Q: The target is a cytochrome c domain-containing protein: MIKQIQTVFVMSLIGLFLNGMAYAADPGNGGQVYSRHCTTCHGDGGRGTMPGVPDFTRGQGLFKPNSDLISIIEQGKQIMPAYQGILSRGEMDDVVAYIRSMY

The starting binder is a nanobody, numbered sequentially like the target: QVQLVESGGGLVQAGGSLRLSCAASGRTSGILQMGWFRQAPGKEREFVAAIKWSGGSTYYADSVKGRFTISRDNAKNTVYLQMNSLKPEDTAVYYCAAIYLETSGGYSEMQVYWGQGTQVTVSS

Folding the sequences together gives this model.
């Protein structure tokens, strides 16, 4: 009885861990997205080439949650165009991971 | 390819008004956003105003809010900058920019095009 209860408890814990697994962003794919859509304005190294864009190497614009960065990419800001309907959510997640690696 | 041509610059006294135009030609269907930047002597180029090509949302630098108005005429592929209450500090070369989405080969790529610039001089 005690061994059977312990076995069920262990199998239930394994099932909880499997159900709780999160999908990780792919910064390698993020680099490809960045080169096609972001480099022209933000620069290869993220320093910003277009006037008024943040310098990602100094963390400018990055001290906020990923959801806020995704919202900016989706909606655009000033001269930055909206990417809703151009990039998938997975691509936006990937490029945010890539951008954060520049700081 | 997209070509941008600015016009409407000139000499005006402080407190006066000018209207800049920027006409886009070539393959204009990929334009997503257009805007104005300016560069004063000895300074870096700075953002002035932008407008989304679809929906028409506008954005302004703080230094020009309430004085400048950006607008567009989609039929003419032209963006305008109405500049009122001009100050000597507004003296600069004004540049038009277009944000362009290129699609080919199953991929998309963002490109920027610049005009040649038009001089605005505001005398005191």
């Amino acid at each position: 009885m005690i061994k059977q209860i312990q076995t069920v408890f262990v199998m239930s814990l394994i099932g909880l861990f499997l159900n709780g697994m999160a999908y990780a962003a792919d910064p390698g794919n993020g680099g490809q997205v960045y080169s096609r859509h972001c480099t022209t304005c933000h620069g290869d190294g993220g320093r910003g080439t277009m006037p008024g864009v943040p310098d990602f190497t100094r963390g400018q614009g990055l001290f906020k949650p990923n959801s806020d960065l995704i919202s900016i990419i989706e909606q655009g800001k000033q001269i930055m165009p909206a990417y809703q309907g151009i990039l998938s959510r997975g691509e936006m997640d990937d490029v945010v991971a890539y951008i954060r690696s520049m700081y | 390819q997209v070509q941008l041509v600015e016009s409407g610059g000139g000499l005006v006294q402080a407190g006066g008004s000018l209207r800049l135009s920027c006409a886009a030609s070539g393959r204009t269907s990929g334009i997503l956003q257009m805007g104005w930047f300016r560069q004063a002597p000895g300074k870096e180029r700075e953002f002035v105003a932008a407008i989304k090509w679809s929906g028409g949302s506008t954005y302004y630098a703080d230094s020009v809010k309430g004085r400048f108005t950006i607008s567009r005429d989609n039929a003419k592929n032209t963006v305008y900058l109405q500049m009122n209450s001009l100050k000597p500090e507004d003296t600069a070369v004004y540049y038009c920019a277009a944000i362009y989405l290129e699609t080919s080969g199953g991929y998309s790529e963002m490109q920027v095009y610049w005009g040649q610039g038009t001089q605005v001089t505001v005398s005191s």

A: Every structure and binding outcome here is a prediction from a modelled interface, not a measurement.

Q: What do the binder mutations Leu32Gln and Tyr59Leu do?

A: Leu32, in CDR1, rests on the target's Pro81, and Tyr59, in CDR2, on its Gln78. The modelled interaction gets much weaker, with no reliable binding arrangement. Losing a hydrophobic contact and an aromatic ring could both contribute. The starting design remains the baseline.

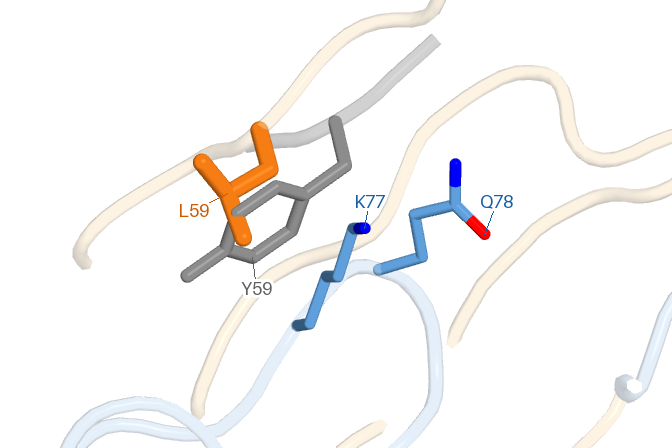
Tyr59Leu beside target Lys77 and Gln78, with the old side chain gray, the new one orange and target residues blue. Here and below, any dashes link polar atoms that lie close in one sampled model; the text goes by what most predictions agree on, which may be fewer bonds.

Q: How about Ser108Gly and Met110Tyr in CDR3?

A: Ser108 hydrogen-bonds to target His37. Met110 lies against target His37, Pro81 and Tyr83, while its backbone bonds to Arg36 and Thr40. The predicted interaction weakens sharply, and the binder's placement becomes uncertain. Glycine has no hydroxyl to offer, and tyrosine may be too bulky here.

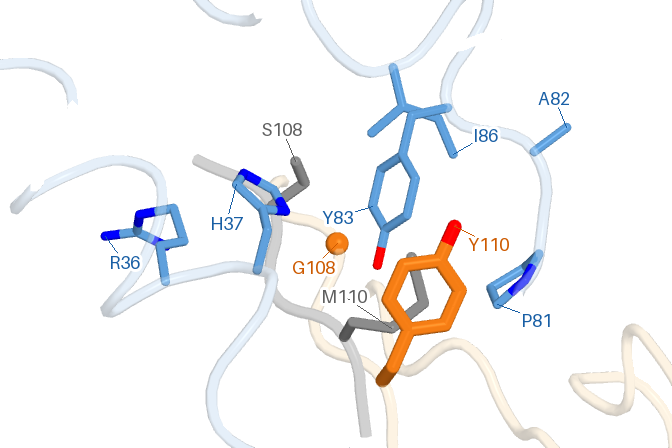
Met110Tyr and Ser108Gly near target Arg36, His37, Pro81 and Tyr83.

Q: And Leu32His with Ser108Ala?

A: These alter the contacts with target Pro81 and His37, respectively. Again the modelled interaction is far weaker, without a dependable structure. A more polar group beside the proline, or the missing serine hydroxyl, might be responsible.

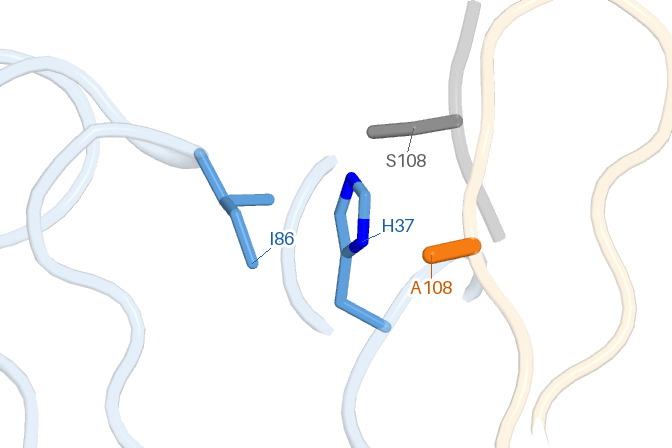
Ser108Ala with target His37 and Ile86.

Q: What happens with Ala50Lys, Ala97Lys, Tyr107Gln and Ser108Gly?

A: Ala50, in CDR2, touches target Ile79. In CDR3, Ala97 grazes target Met50, Tyr107 leans on target Arg36, and Ser108 bonds to target His37. This mutant has a much weaker modelled interaction and no convincing fit. Long, charged lysines probably suit those hydrophobic neighbours poorly, though no mutation is isolated.

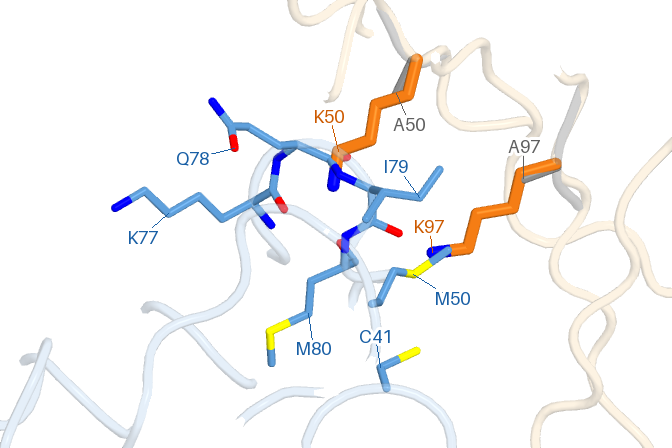
Ala50Lys and Ala97Lys, overlaid on the baseline's pose, near target Met50 and Ile79.

Q: What about Ala97Gly and Ile99Thr?

A: Ala97 only brushes target Met50, whereas Ile99, also in CDR3, sits against target Ile79 and Pro81. The computed interaction becomes far weaker, leaving the new contacts uncertain. Both replacements remove nonpolar surface, which this patch seems to need.

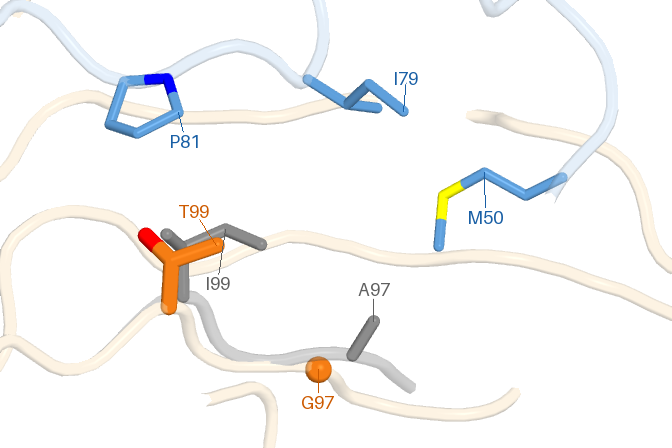
Ile99Thr and Ala97Gly beside target Met50, Ile79 and Pro81.

Q: How do Gly35Ser, Ala50Leu, Ile99Val and Tyr107Phe fare?

A: Gly35, in CDR1, scarcely reaches target Ile79. Ala50 and Ile99 both touch that isoleucine, and Tyr107 meets target Arg36. The modelled interaction gets weaker, so the baseline stands.

Leu50 and Phe107 keep their partners, but Ser35 has no steady contact and Val99 reaches only target Pro81. The binder's Phe47 gains Ile79, while its Leu32 loses Pro81 and its Gln33 loses Gln78 and Ile79. Repacking around the target isoleucine may displace CDR1.

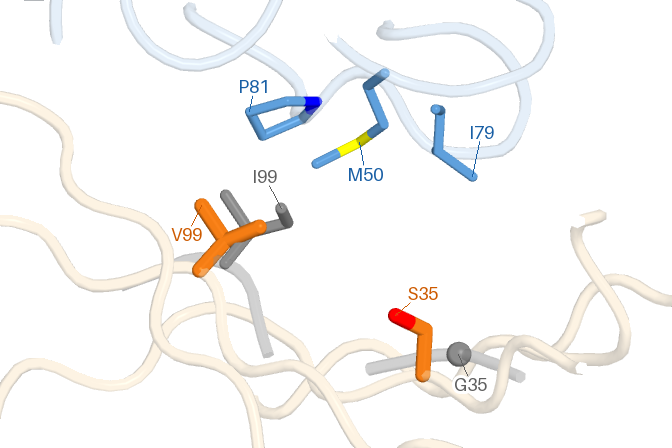
Ile99Val and Gly35Ser near target Met50, Ile79 and Pro81.

Q: What comes of Tyr59Phe and Tyr107Lys?

A: The two tyrosines lie against target Gln78 and Arg36, respectively. The modelled interaction gets stronger, and this mutant becomes the baseline. Both new residues keep the same partners, with Lys107 bringing a positive charge close to the positive arginine. That would normally be unfavorable, so the contacts do not explain the gain.

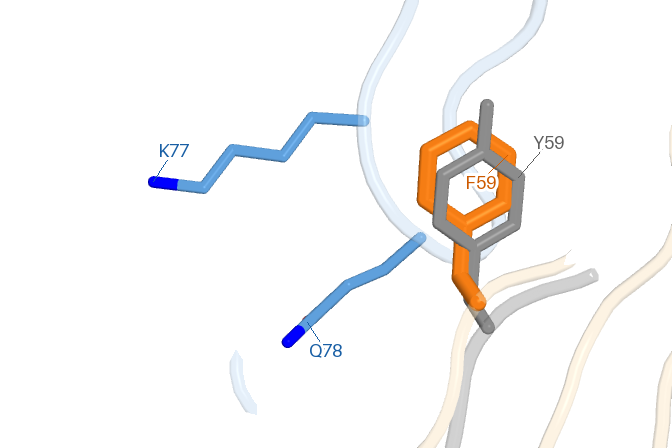
Tyr59Phe beside target Lys77 and Gln78.

Q: From there, what about Gly35Tyr, Phe59Leu, Lys107Arg and Ser108Asn?

A: In order, the old residues graze target Ile79, touch Gln78, touch Arg36 and bond to His37. A far weaker interaction is predicted, with no trustworthy placement. Tyrosine may not fit where glycine sits, and position 59 again loses its ring, but the effects cannot be separated.

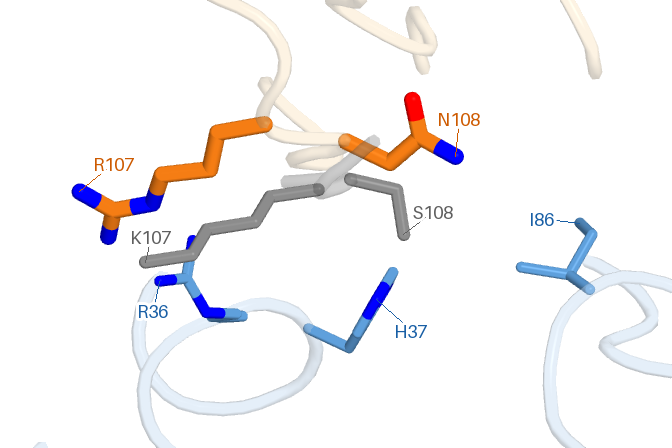
Ser108Asn and Lys107Arg, overlaid on the baseline's pose, with target Arg36, His37 and Ile86.

Q: And Leu32Val, Gly35Ile, Ile99Val and Ser108Asn?

A: The first three sit around target Ile79 and Pro81, while Ser108 bonds to target His37. The modelled interaction comes out weaker than the baseline's.

Asn108 preserves the histidine bonds, and Ile35 reaches target Ile79. That isoleucine also gains the binder's Phe47 and a backbone bond from its Gln33, but loses positions 50 and 99. Val32 hardly reaches Pro81, and Phe47 leaves target Gln78. Shortening positions 32 and 99 may cost more than the new contacts return.

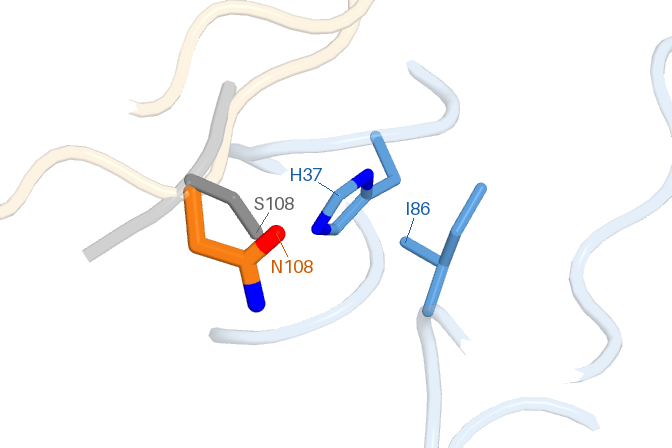
Ser108Asn beside target His37 and Ile86.

Q: What do Leu32Tyr, Gln33Lys, Phe59Tyr and Ile99Leu do?

A: Leu32 touches target Pro81, Phe59 touches Gln78, and Ile99 spans Ile79 and Pro81. Gln33, in CDR1, bonds to the target's Gln78 backbone and rests on Ile79. The computed interaction weakens greatly.

Tyr32 and Lys33 add hydrogen bonds to the target backbone at Ala82 and Met80, respectively, and Tyr59 and Leu99 keep their partners. However, the binder's Ala50, Lys52 and Leu101 lose target Ile79, Gln75 and Ile86. The local gains seem to come at the expense of the wider fit.

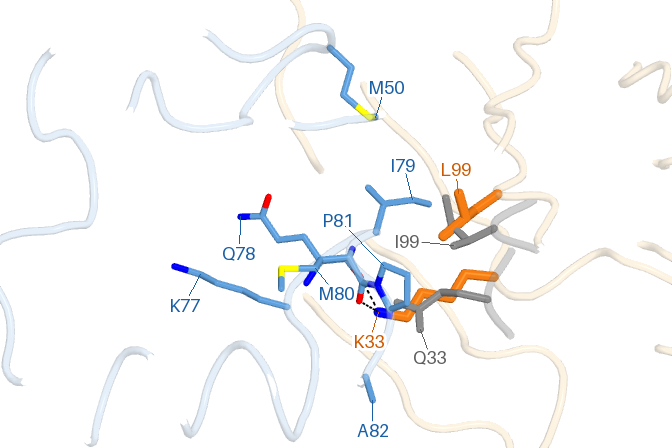
Gln33Lys and Ile99Leu with target Met50 and the stretch from Lys77 to Ala82.

Q: How about Phe59Tyr, Leu101Arg, Lys107Tyr and Met110Asp?

A: Positions 59 and 107, facing target Gln78 and Arg36, return to tyrosine. Leu101, in CDR3, touches target Ile86, and Met110 lies against target His37, Pro81 and Tyr83. The modelled interaction is much weaker, and no clear arrangement emerges. The mutant undoes the earlier gain and puts charges at two hydrophobic contacts, so the cause is ambiguous.

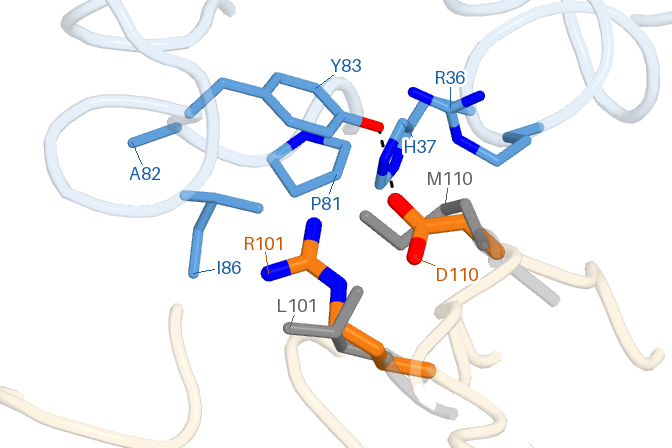
Met110Asp and Leu101Arg near target His37, Pro81, Tyr83 and Ile86.

Q: What about Gly55Asp, Phe59Tyr, Glu109Gly and Met110Asp?

A: Gly55, in CDR2, has no steady partner. Phe59 touches target Gln78, Glu109 in CDR3 touches target Arg36, and Met110 sits as just described. Here the modelled interaction strengthens, and all four mutations join Lys107 in the baseline.

Asp110 keeps the backbone bond to target Arg36 and hydrogen-bonds to His37 and Tyr83, whose side chains can both donate to a carboxylate. Tyr59 bonds to the target's Gln75 backbone, Gly109 only skims target Ser35 and Arg36, and Asp55 makes no lasting contact. The binder's Leu32, Gln33 and Phe47 gain target Tyr83, Pro81 and Ile79, respectively, while its Ser108 releases His37.

Glycine may let the loop settle around the aspartate. Since Asp110 and Tyr59 also appear in the previous mutant, their surroundings seem to matter.

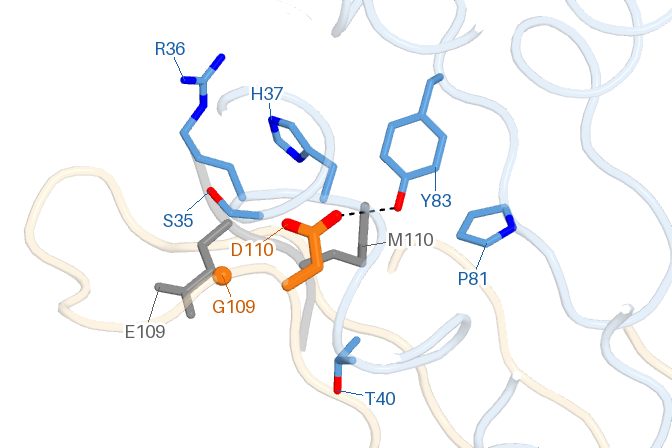
Met110Asp and Glu109Gly with target Ser35, Arg36, His37 and Tyr83.

Q: What happens with Gln33Leu and Asp110Met?

A: Gln33 now bonds to the target backbone at Gln78 and Met80, and Asp110 bonds to target Arg36, His37 and Tyr83. The predicted interaction gets far weaker, with no credible binding geometry. Neither new side chain can supply the same hydrogen bonds. Methionine is tolerated in earlier baselines, which casts some suspicion on Leu33.

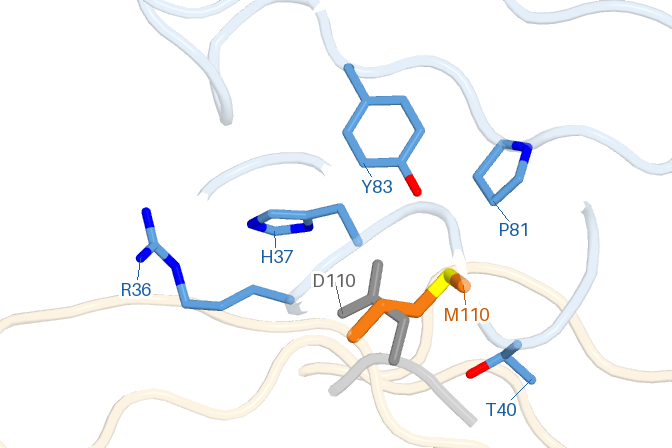
Asp110Met near target Arg36, His37, Pro81 and Tyr83.

Q: And Gln33Leu with Asp110Glu?

A: The same hydrogen bonds are at stake, and the modelled interaction again weakens steeply, leaving the placement unresolved. Keeping the negative charge is not enough. The shared loss of glutamine's amide could explain both mutants, though glutamate may also be too long.

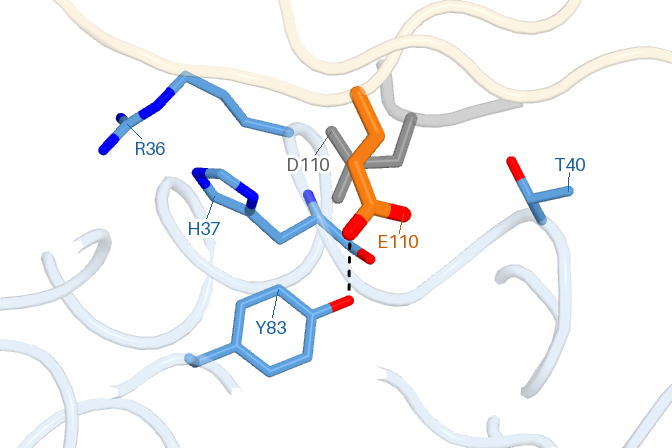
Asp110Glu beside target Arg36, His37, Thr40 and Tyr83.

Q: How do Ala50Asp and Leu101Pro fare?

A: Ala50 contacts target Ile79, and Leu101 contacts target Ile86. The result is a much weaker computed interaction without a reliable structure. Burying a carboxylate against isoleucine is probably costly, and proline may distort CDR3.

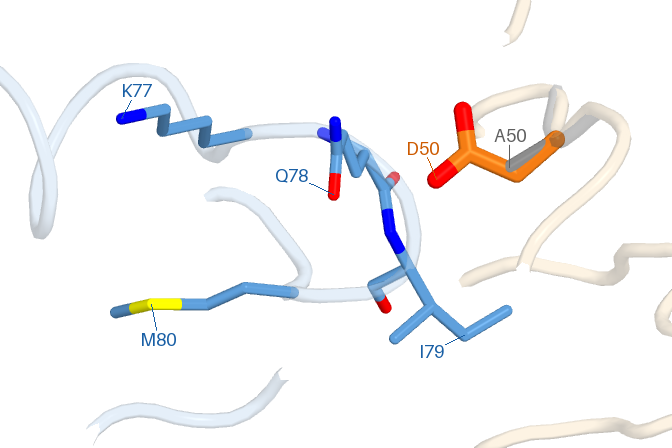
Ala50Asp, overlaid on the baseline's pose, near target Lys77, Gln78, Ile79 and Met80.

Q: What about Ile99Ala and Glu102Trp?

A: Ile99 covers target Ile79 and Pro81, while Glu102, in CDR3, lies against target Arg36 and His37. The modelled interaction becomes far weaker, and the new contacts cannot be trusted. Alanine probably leaves a gap, while tryptophan adds bulk and removes a negative charge beside the arginine.

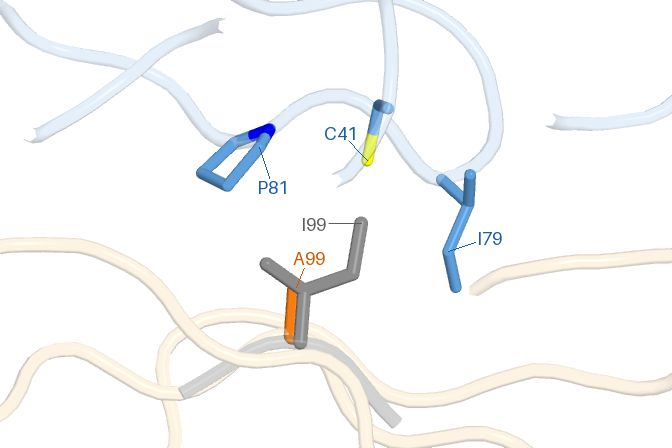
Ile99Ala with target Cys41, Ile79 and Pro81.

Q: And Ile99Thr with Leu101Arg?

A: Together the old residues cover target Ile79, Pro81 and Ile86. The interaction is predicted to be much weaker, with no well-defined fit, so the baseline stays. Polar and charged replacements plausibly match this hydrophobic surface poorly, consistent with the earlier mutants carrying either one.

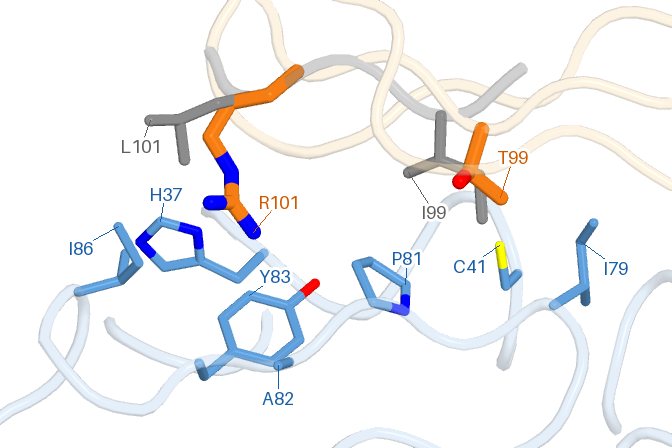
Ile99Thr and Leu101Arg near target Ile79, Pro81, Tyr83 and Ile86.

Q: Which design is best overall?

A: The one carrying Gly55Asp, Tyr107Lys, Glu109Gly and Met110Asp, with position 59 back at tyrosine. Its modelled interaction is far stronger than the starting design's, and its interface is predicted with confidence.

Its sequence is: QVQLVESGGGLVQAGGSLRLSCAASGRTSGILQMGWFRQAPGKEREFVAAIKWSDGSTYYADSVKGRFTISRDNAKNTVYLQMNSLKPEDTAVYYCAAIYLETSGGKSGDQVYWGQGTQVTVSS

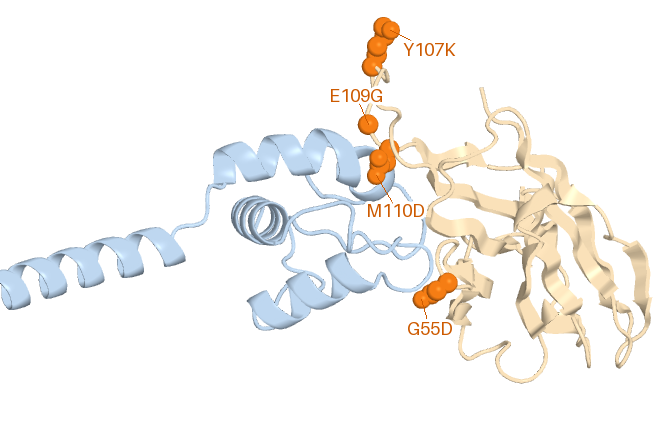
The whole final complex, with the target pale blue, the binder pale orange and side chains that differ from the start as orange spheres.

Q: What does this target want from a binder?

A: The predictions favor hydrophobic cover for target Ile79, Pro81 and Ile86, supplied by the binder's Leu32, Ile99, Leu101 and small Ala50. The binder's Phe37, Arg45, Phe47, Val112 and Trp114, never varied here, extend the contact across target Met50, Pro51 and Ile79.

Around that core, they favor well-placed hydrogen bonds: Gln33 to the target backbone at Gln78 and Met80, and Lys52 and Tyr59 to its backbone at Gln75, though phenylalanine also serves at 59. They also favor a short acceptor, Asp110, facing target His37 and Tyr83, at least alongside Gly109 and Lys107.

They disfavor mutants that put charge at 50, 97 or 101, enlarge Gly35, or replace Leu32, Gln33 or Ile99, even when new hydrogen bonds appear. Because every mutant changes several residues, these preferences are inferences from combinations.